Client: The target is a bacterial winged helix-turn-helix transcriptional regulator: MQSFCAQKLKTLADSTRLEVLELLMNGPKHVGEINAVLGLQQSLLSHHLKVLREEGFVTATRDGKAVLYQLDPAVERANAGKAIDLGCCLLSFESHR

The starting antibody Fv, numbered sequentially along each chain, is: VH: QVQLQQSGADLVRPGASVKLSCTASGFTIAKRYMHWVKQRPEQGLEWIGRIDPENGETKYAPKFQDKATLTADTSSNTAYLQLSSLTSEDTAVYYCGRVDKKGSWGQGTTLTVSS VL: DIVMTQSQKLMSTSVGDRVSITCKASQIVSSIVAWYQQKPGQSPKPLIYLASSRYTGVPDRFTGSGSGTDFTLTINNVQSDDLADYFCLQNNSLPLTFGAGTKLELK

A model of the two together, with the target as the first chain:
Amino acid sequence: MQSFCAQKLKTLADSTRLEVLELLMNGPKHVGEINAVLGLQQSLLSHHLKVLREEGFVTATRDGKAVLYQLDPAVERANAGKAIDLGCCLLSFESHR
Amino acid sequence: QVQLQQSGADLVRPGASVKLSCTASGFTIAKRYMHWVKQRPEQGLEWIGRIDPENGETKYAPKFQDKATLTADTSSNTAYLQLSSLTSEDTAVYYCGRVDKKGSWGQGTTLTVSS
Amino acid sequence: DIVMTQSQKLMSTSVGDRVSITCKASQIVSSIVAWYQQKPGQSPKPLIYLASSRYTGVPDRFTGSGSGTDFTLTINNVQSDDLADYFCLQNNSLPLTFGAGTKLELK
Repeated sequence: MQSFCAQKLKTLADSTRLEVLELLMNGPKHVGEINAVLGLQQSLLSHHLKVLREEGFVTATRDGKAVLYQLDPAVERANAGKAIDLGCCLLSFESHR
Repeated sequence: QVQLQQSGADLVRPGASVKLSCTASGFTIAKRYMHWVKQRPEQGLEWIGRIDPENGETKYAPKFQDKATLTADTSSNTAYLQLSSLTSEDTAVYYCGRVDKKGSWGQGTTLTVSS
Repeated sequence: DIVMTQSQKLMSTSVGDRVSITCKASQIVSSIVAWYQQKPGQSPKPLIYLASSRYTGVPDRFTGSGSGTDFTLTINNVQSDDLADYFCLQNNSLPLTFGAGTKLELK
């Protein structure tokens, strides 16, 4: 339990990956739409998306010439869909304390 | 929080070269594309190019391919725009900036090319 | 190159009005369009990214809409402080391209 939860938290201990998840809480986005927010060079963005995909947080599908990302359907959500339930804790993207 | 401080106004002669600077505070340029834009009253805003400051990789608008050279120094958190073979058409205000969610533009550098 | 066309070069309005400034892309740019405000002697100020998301500090009377090729910046309850040039930017494809701008002035 603790080592499995630690793996999840290690993946999320990156401000870029957290911001990607926050964007996708509101629905699917194409890679270009994600990078319109982040402004990263393409190889760095691809690395972060790969890490999130391999750890089971996001899925990628082809949508024409573009790649569409969304939260993995297996990701448990809580707090009326505003938080991700990691089992050991809740990840929330609210701006208040 | 995010700020871009550009070098001061410059008056140069035709045929010369100039190097404009753009120093960031509140973020590191190493992981972001840094963009440069030219503005003239009758021509509007024109994108010059962008640089990946970590590896020096650049992309230019075709119009600026032989005019502009973008460089960056991550240790000083500064991006540079060099303009060569200056003519009166290069008289403009030049901006550096980011085009992402936390994007902003510097205050601009006025370049005047005058004989 | 993707051409961003703002068909209205100048729009006259009154305080309290609702105005809509349009921007049309020559090809699909998805929702990867930003809007900027520029007042005389100042650098451009970002208003909207990703077609409809406001930058921090931008009043909610500024709204962006559209996707694909047709984009609109709407200013509700126009204030005298809103009198400026407004232009769009597409960031879908290189080179990045700007609209020519729309000047908003008082009647």

Consultant: All structures and binding effects here are computed estimates, and confirming them would take experiments.

Client: The first round is VH V99G in CDR-H3, where the valine only grazes target A36. Is this variant predicted to bind less well than the starting design?

Consultant: Yes, much weaker binding is predicted, and no reliable bound structure emerges. So faint a contact hardly explains that. The valine may support the loop's shape, which a flexible glycine could loosen.

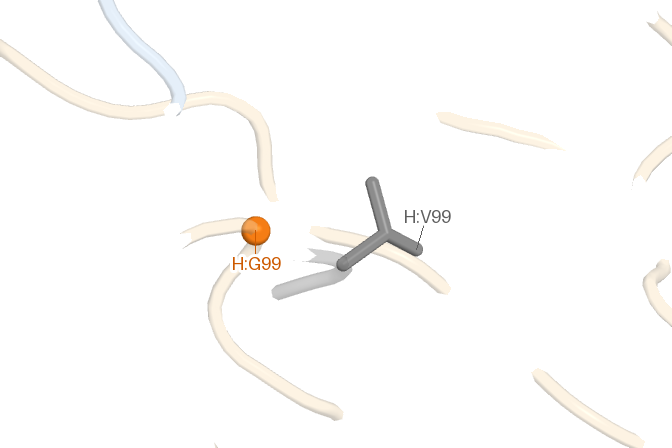
VH V99G, with no target residue near enough to draw; close-ups show old side chains in gray, new ones in orange and target residues in blue. These views use one predicted model apiece and draw its polar contacts as dashes; some don't hold up in repeat predictions, and the text doesn't count them.

Client: VL S30 in CDR-L1 hydrogen-bonds to target E33. Would VL S30M strengthen the binder's modelled grip?

Consultant: Yes, it is predicted to strengthen binding, and this becomes the current lead. The hydrogen bond goes, and methionine rests against target H30. Its long, flexible side chain probably buries enough surface to outweigh an exposed polar contact.

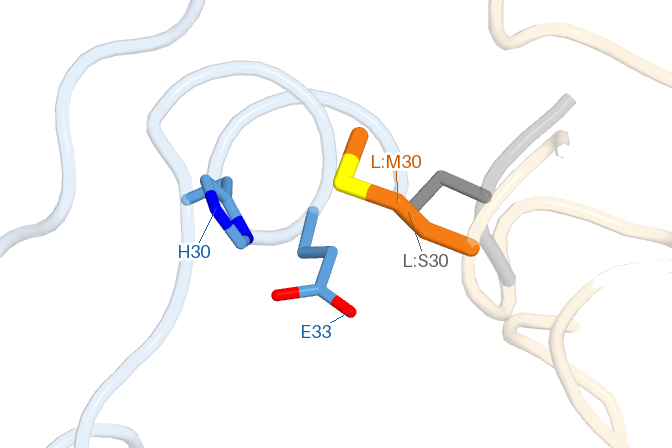
VL S30M with target H30 and E33.

Client: In CDR-H2, VH D52 touches and hydrogen-bonds to target Q41, while VH N55 has no lasting contact. Does VH D52F/N55T improve predicted binding?

Consultant: Yes, and both substitutions join the current lead. Phenylalanine lies against target L40 and Q41, and threonine touches and hydrogen-bonds to Q41, although the VH A30 backbone loses its bond to that residue. Covering a leucine while keeping a polar partner for the glutamine is a plausible gain, but neither substitution can take the credit alone.

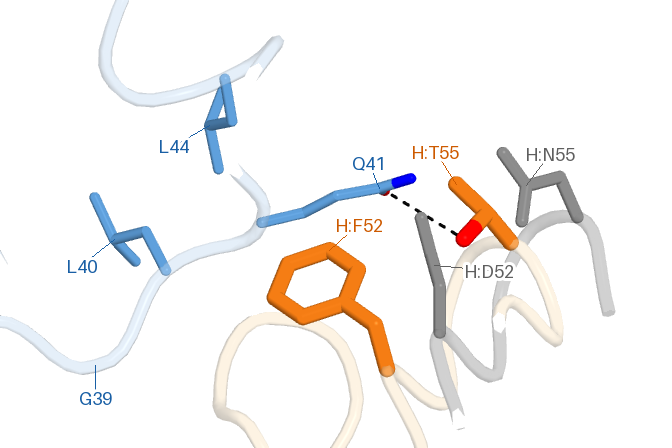
VH D52F/N55T with target G39, L40, Q41 and L44.

Client: Framework residue VL Y49 sits against target V37. Is VL Y49F expected to bind less well than the current lead?

Consultant: No, comparable binding is expected, and tyrosine stays. Phenylalanine keeps the contact with target V37, and elsewhere VH F52 picks up target L44. The hydroxyl appears dispensable when the ring remains.

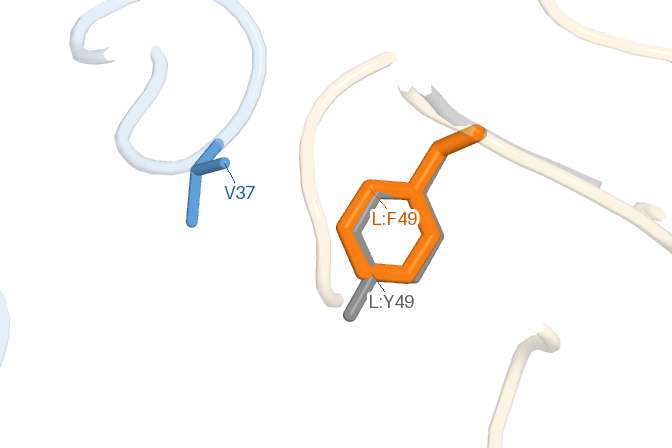
VL Y49F with target V37.

Client: VH E57 in CDR-H2 touches target Q41, and VL L50 in CDR-L2 nestles against target K29 and E33. Would VH E57R/VL L50F tighten the computed grip?

Consultant: No, the predicted grip is far weaker, with no dependable binding arrangement, so neither is kept. One substitution reverses a charge and the other adds a rigid ring at a packed site. Either or both could be responsible.

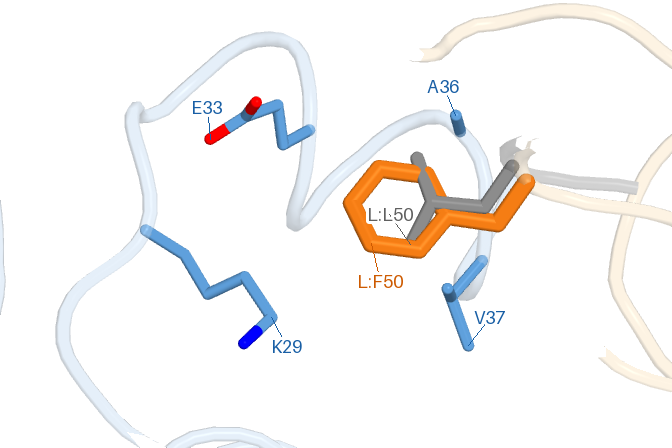
VL L50F, one of the two substitutions, with target K29, E33, A36 and V37.

Client: VL R54 in CDR-L2 lies near target R97, which is also positive. Does VL R54K improve modelled binding?

Consultant: No, it is roughly neutral in the predictions and is not adopted. Lysine keeps the charge but makes no persistent target contact. Any repulsion from the arginine seems to cost little.

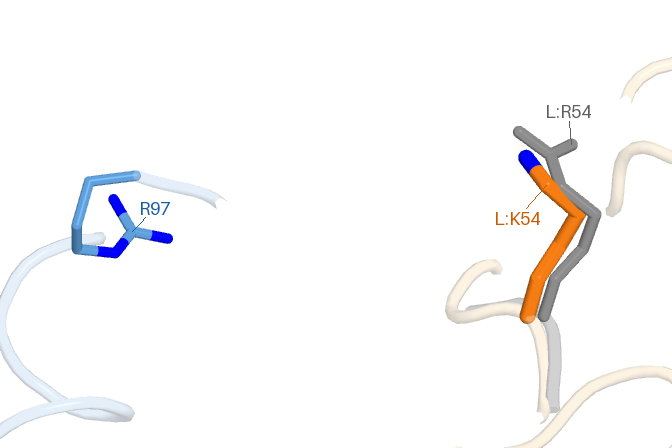
VL R54K with target R97.

Client: Take VL L50R, replacing the leucine against target K29 and E33. Is weaker binding expected than with the current lead?

Consultant: Yes, far weaker binding is expected, and leucine stays. The complex cannot be modelled with confidence. Arginine might seem a natural partner for target E33, but K29 is positive too, and a long charged side chain probably replaces the leucine's nonpolar packing poorly.

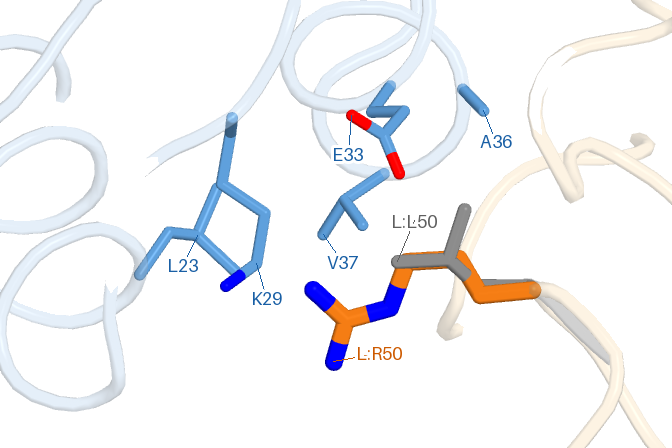
VL L50R with target L23, K29, E33, A36 and V37.

Client: VH E57M/VL R54K changes the glutamate touching target Q41 and the arginine near target R97. Would it strengthen the predicted hold?

Consultant: No, it greatly weakens the computed hold, and the pair is dropped. Methionine only brushes target Q41, and lysine again has no regular partner. Since VL R54K is neutral alone, VH E57M is the likely cause. A glutamine's amide probably suits a carboxylate neighbor better than a nonpolar one.

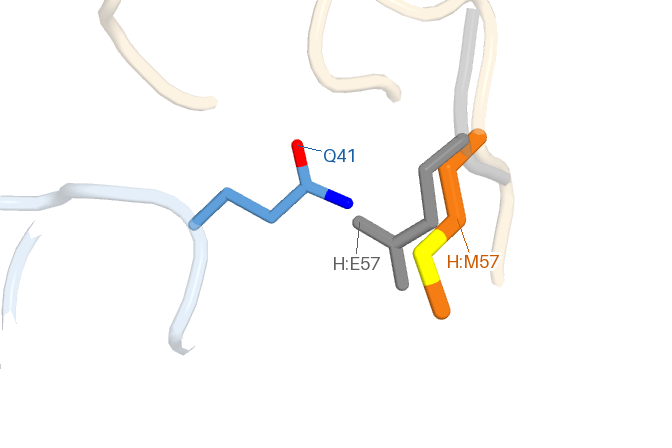
VH E57M, one of the two substitutions, with target Q41.

Client: VH R32 in CDR-H1 leans on target L40, and VL L50 on target K29 and E33. Does VH R32H/VL L50I improve computed binding?

Consultant: No, predicted binding is worse, so the current lead stands. Histidine merely skims target L38 and G39, while isoleucine meets target V37 instead of the leucine's partners. A salt bridge gained between VH K101 and target E19 does not make up the difference. Shorter reach and altered branching may both hurt packing, but their effects cannot be separated.

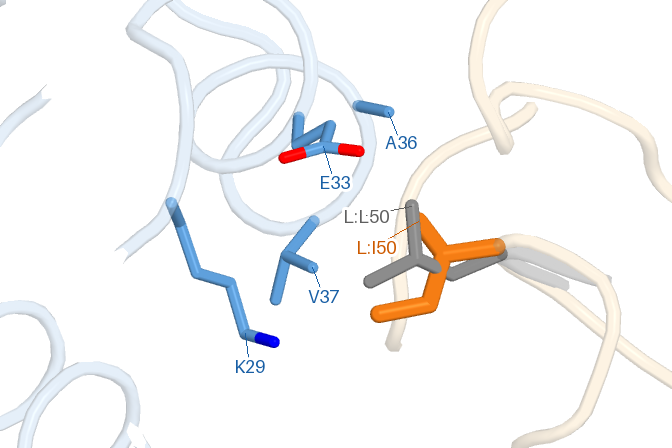
VL L50I, one of the two substitutions, with target K29, E33, A36 and V37.

Client: What about VL L50N, at that same leucine beside target K29 and E33? Is it expected to bind less well?

Consultant: Yes, much weaker binding is expected, and it is set aside. Asparagine touches target E33 and hydrogen-bonds to its backbone, but the K29 contact is gone. It is close to leucine in size, so this result and the arginine one suggest that nonpolar character matters here.

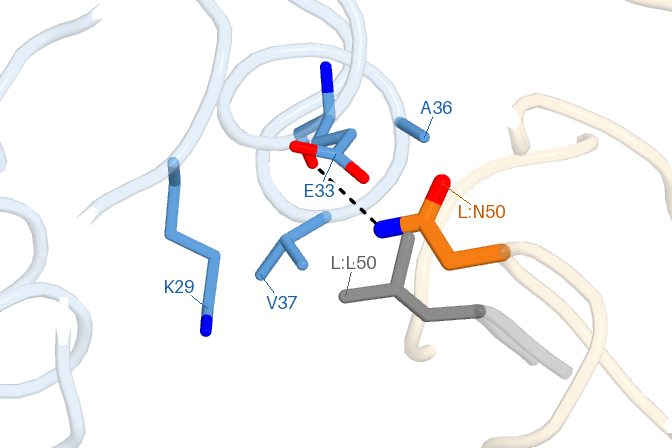
VL L50N with target K29, E33, A36 and V37.

Client: VL R54W removes the positive charge near target R97. Would that strengthen the modelled grip?

Consultant: No, predicted binding stays roughly where it was, and arginine remains. Tryptophan makes only glancing contact with target R97. With lysine and a large aromatic both neutral, this position looks peripheral.

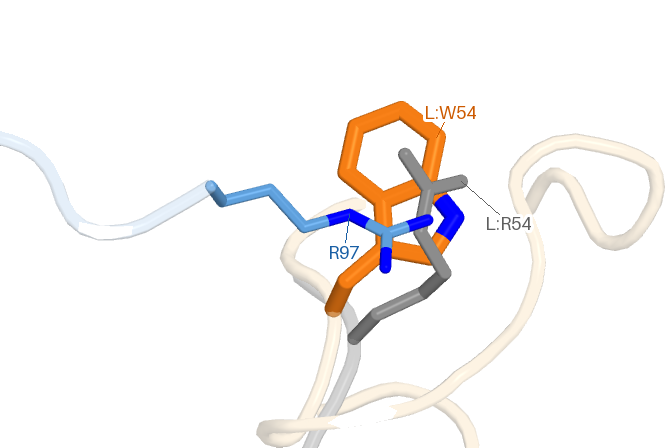
VL R54W with target R97.

Client: VH E57 contacts target Q41, and VL Y49 contacts target V37. Does VH E57P/VL Y49E improve predicted binding?

Consultant: No, binding is predicted to be far worse, with no trustworthy placement on the target, and neither is carried forward. Proline removes a carboxylate and constrains the backbone, while glutamate puts a charge where a ring covers a valine. Both are plausible liabilities, and this round cannot tell them apart.

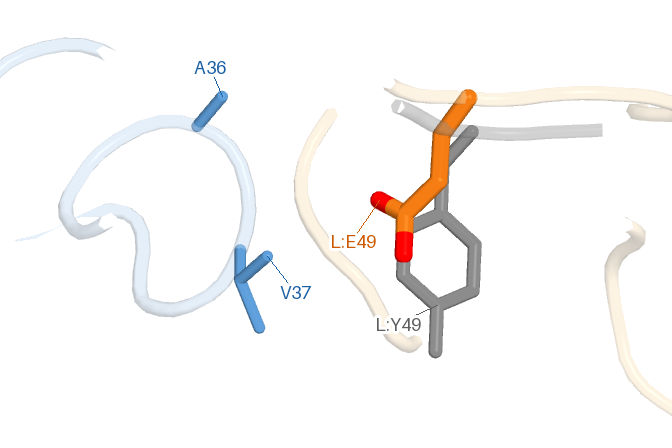
VL Y49E, one of the two substitutions, with target A36 and V37.

Client: VH Y33 in CDR-H1 lies against target L40 and Q41, and its backbone hydrogen-bonds to that of target G39. Is VH Y33G predicted to bind less well?

Consultant: No, better binding is predicted, and it becomes the current lead. Glycine keeps the backbone bond and gives up the ring's packing. The contacts alone do not explain the gain. Perhaps losing the ring relieves crowding, since VH F52 covers the same target residues.

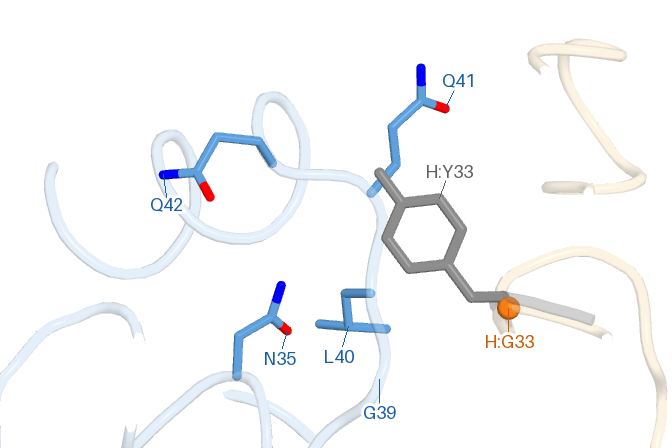
VH Y33G with target N35, G39, L40, Q41 and Q42.

Client: VH F52 rests on target L40 and Q41. Would VH F52E strengthen the predicted grip?

Consultant: No, the modelled grip weakens sharply, so phenylalanine stays. Glutamate touches target Q41 but leaves L40, and VH T55 loses both its packing and its hydrogen bond with Q41. The ring probably covers the leucine and helps position the neighboring threonine as well.

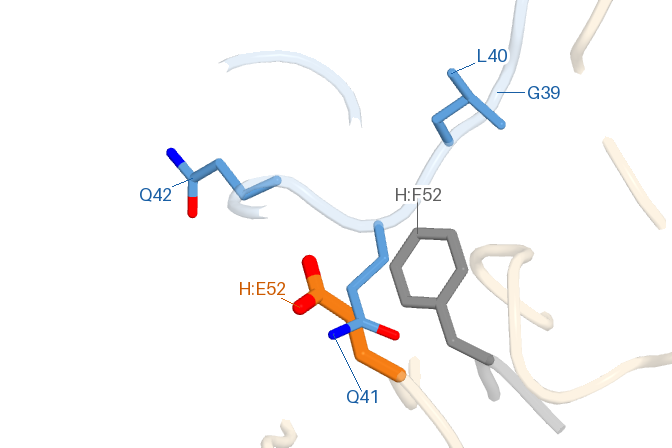
VH F52E with target G39, L40, Q41 and Q42.

Client: VL N91 in CDR-L3 just reaches target A36. Does VL N91H improve modelled binding?

Consultant: No, it is computed to be roughly neutral and is not kept. Histidine settles against target A36, and VL I32 gains a contact there too. Extra packing on so small a side chain apparently adds little.

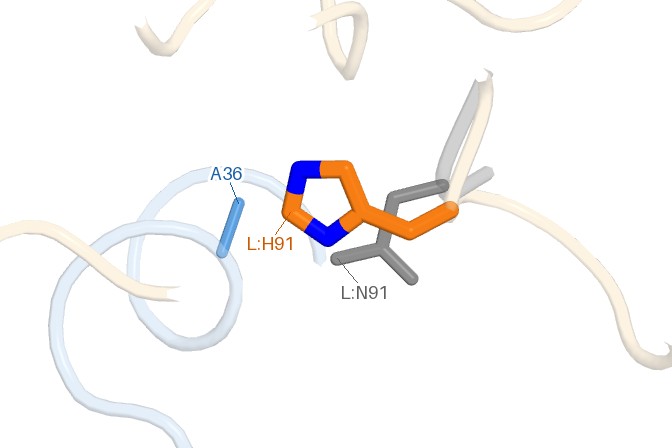
VL N91H with target A36.

Client: VH K102 in CDR-H3 has no consistent target partner. Is VH K102H expected to bind less well than the current lead?

Consultant: No, comparable binding is expected, and lysine stays. Histidine comes only fleetingly against target E19, so neither side chain seems to contribute much.

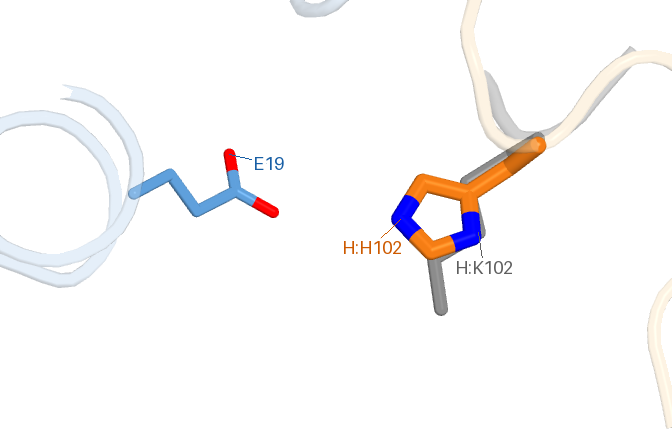
VH K102H with target E19.

Client: VH K31 in CDR-H1 lies along target L44, and VH F52 against target L40 and Q41. Would VH K31L/F52Q strengthen the computed hold?

Consultant: No, the predicted hold is much weaker, and both are discarded. Leucine only brushes target G39, L40, Q41 and L44. Glutamine touches Q41 but not L40, and VH T55 loses its hydrogen bond, though VH K101 gains the salt bridge to target E19. The resemblance to VH F52E points to the missing ring, but VH K31L may contribute.

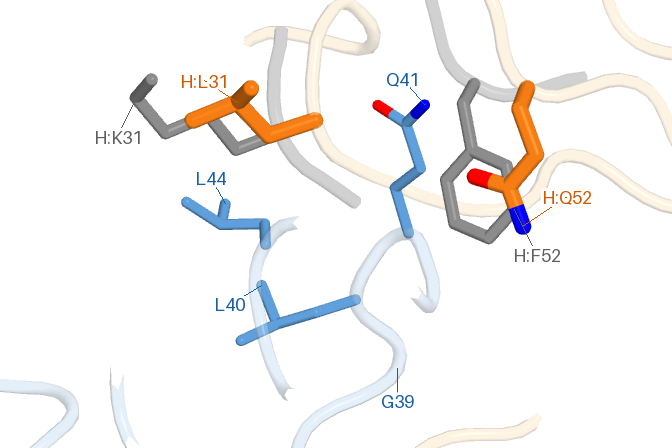
VH K31L/F52Q with target G39, L40, Q41 and L44.

Client: VL S53 in CDR-L2 makes no sustained target contact. Does VL S53N improve computed binding?

Consultant: No, it is roughly neutral in the predictions, and serine stays. Asparagine finds no partner either, as one might expect of a polar swap outside the contact surface.

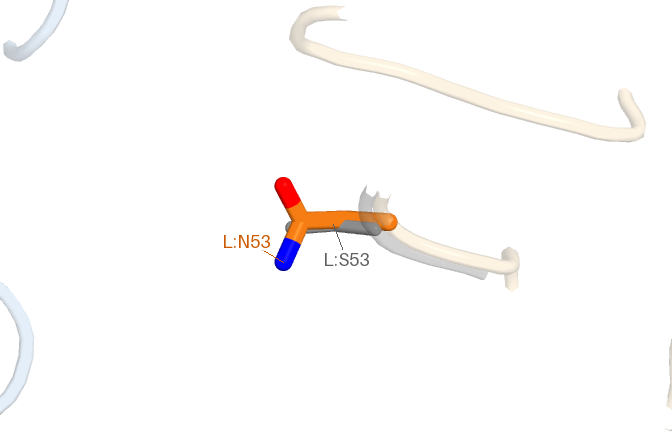
VL S53N, with no target residue near enough to draw.

Client: Which design comes out best overall?

Consultant: The one carrying VH Y33G/D52F/N55T and VL S30M. It is predicted to bind far better than the starting design, with moderate confidence in the modelled interface. Its sequence is: VH: QVQLQQSGADLVRPGASVKLSCTASGFTIAKRGMHWVKQRPEQGLEWIGRIFPETGETKYAPKFQDKATLTADTSSNTAYLQLSSLTSEDTAVYYCGRVDKKGSWGQGTTLTVSS VL: DIVMTQSQKLMSTSVGDRVSITCKASQIVMSIVAWYQQKPGQSPKPLIYLASSRYTGVPDRFTGSGSGTDFTLTINNVQSDDLADYFCLQNNSLPLTFGAGTKLELK

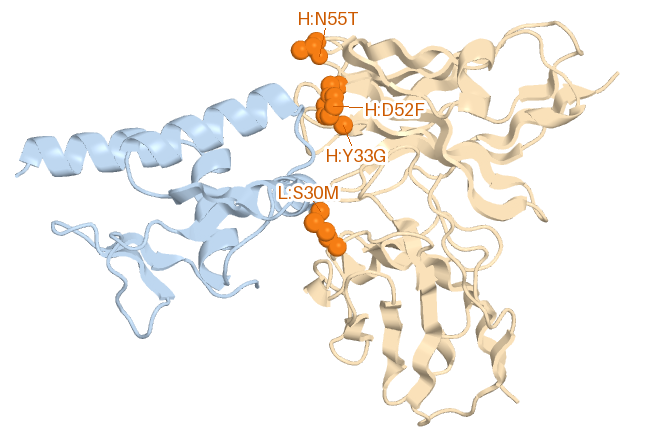
The whole final complex, with the target in pale blue, the binder in pale orange and side chains that differ from the start as orange spheres.

Client: So what does this target want from a binder?

Consultant: The predictions favor covering the target from K29 to L44 with nonpolar packing and well-placed hydrogen bonds. On the target's G39 to Q41 loop, they favor an aromatic ring at VH 52 over L40, with threonine at VH 55 and glutamate at VH 57 hydrogen-bonding to Q41. Glycine at VH 33 keeps the backbone bond to target G39 without the bulk of tyrosine.

Around these, VH K31 meets target L44, VH R32 meets L40 and the L38 backbone, VH D100 lies against L38 and G39, and VH K101 touches V37 and bonds to its backbone. These contacts are modelled, but none is tested by a single substitution.

On the light chain, the predictions favor methionine at VL 30 against target H30, leucine at VL 50 against target K29, E33 and V37, and an aromatic ring at VL 49 over V37. VL I32 adds packing on target G32 and E33. The substitutions tried at VL 53, VL 54, VL 91 and VH 102 make little predicted difference.

The predictions argue against glycine at VH 99, polar or charged replacements at VL 50 and VH 52, and probably against giving up the glutamate at VH 57. A new hydrogen bond or salt bridge does not rescue the variants here that lose their packing at VL 50 or VH 52.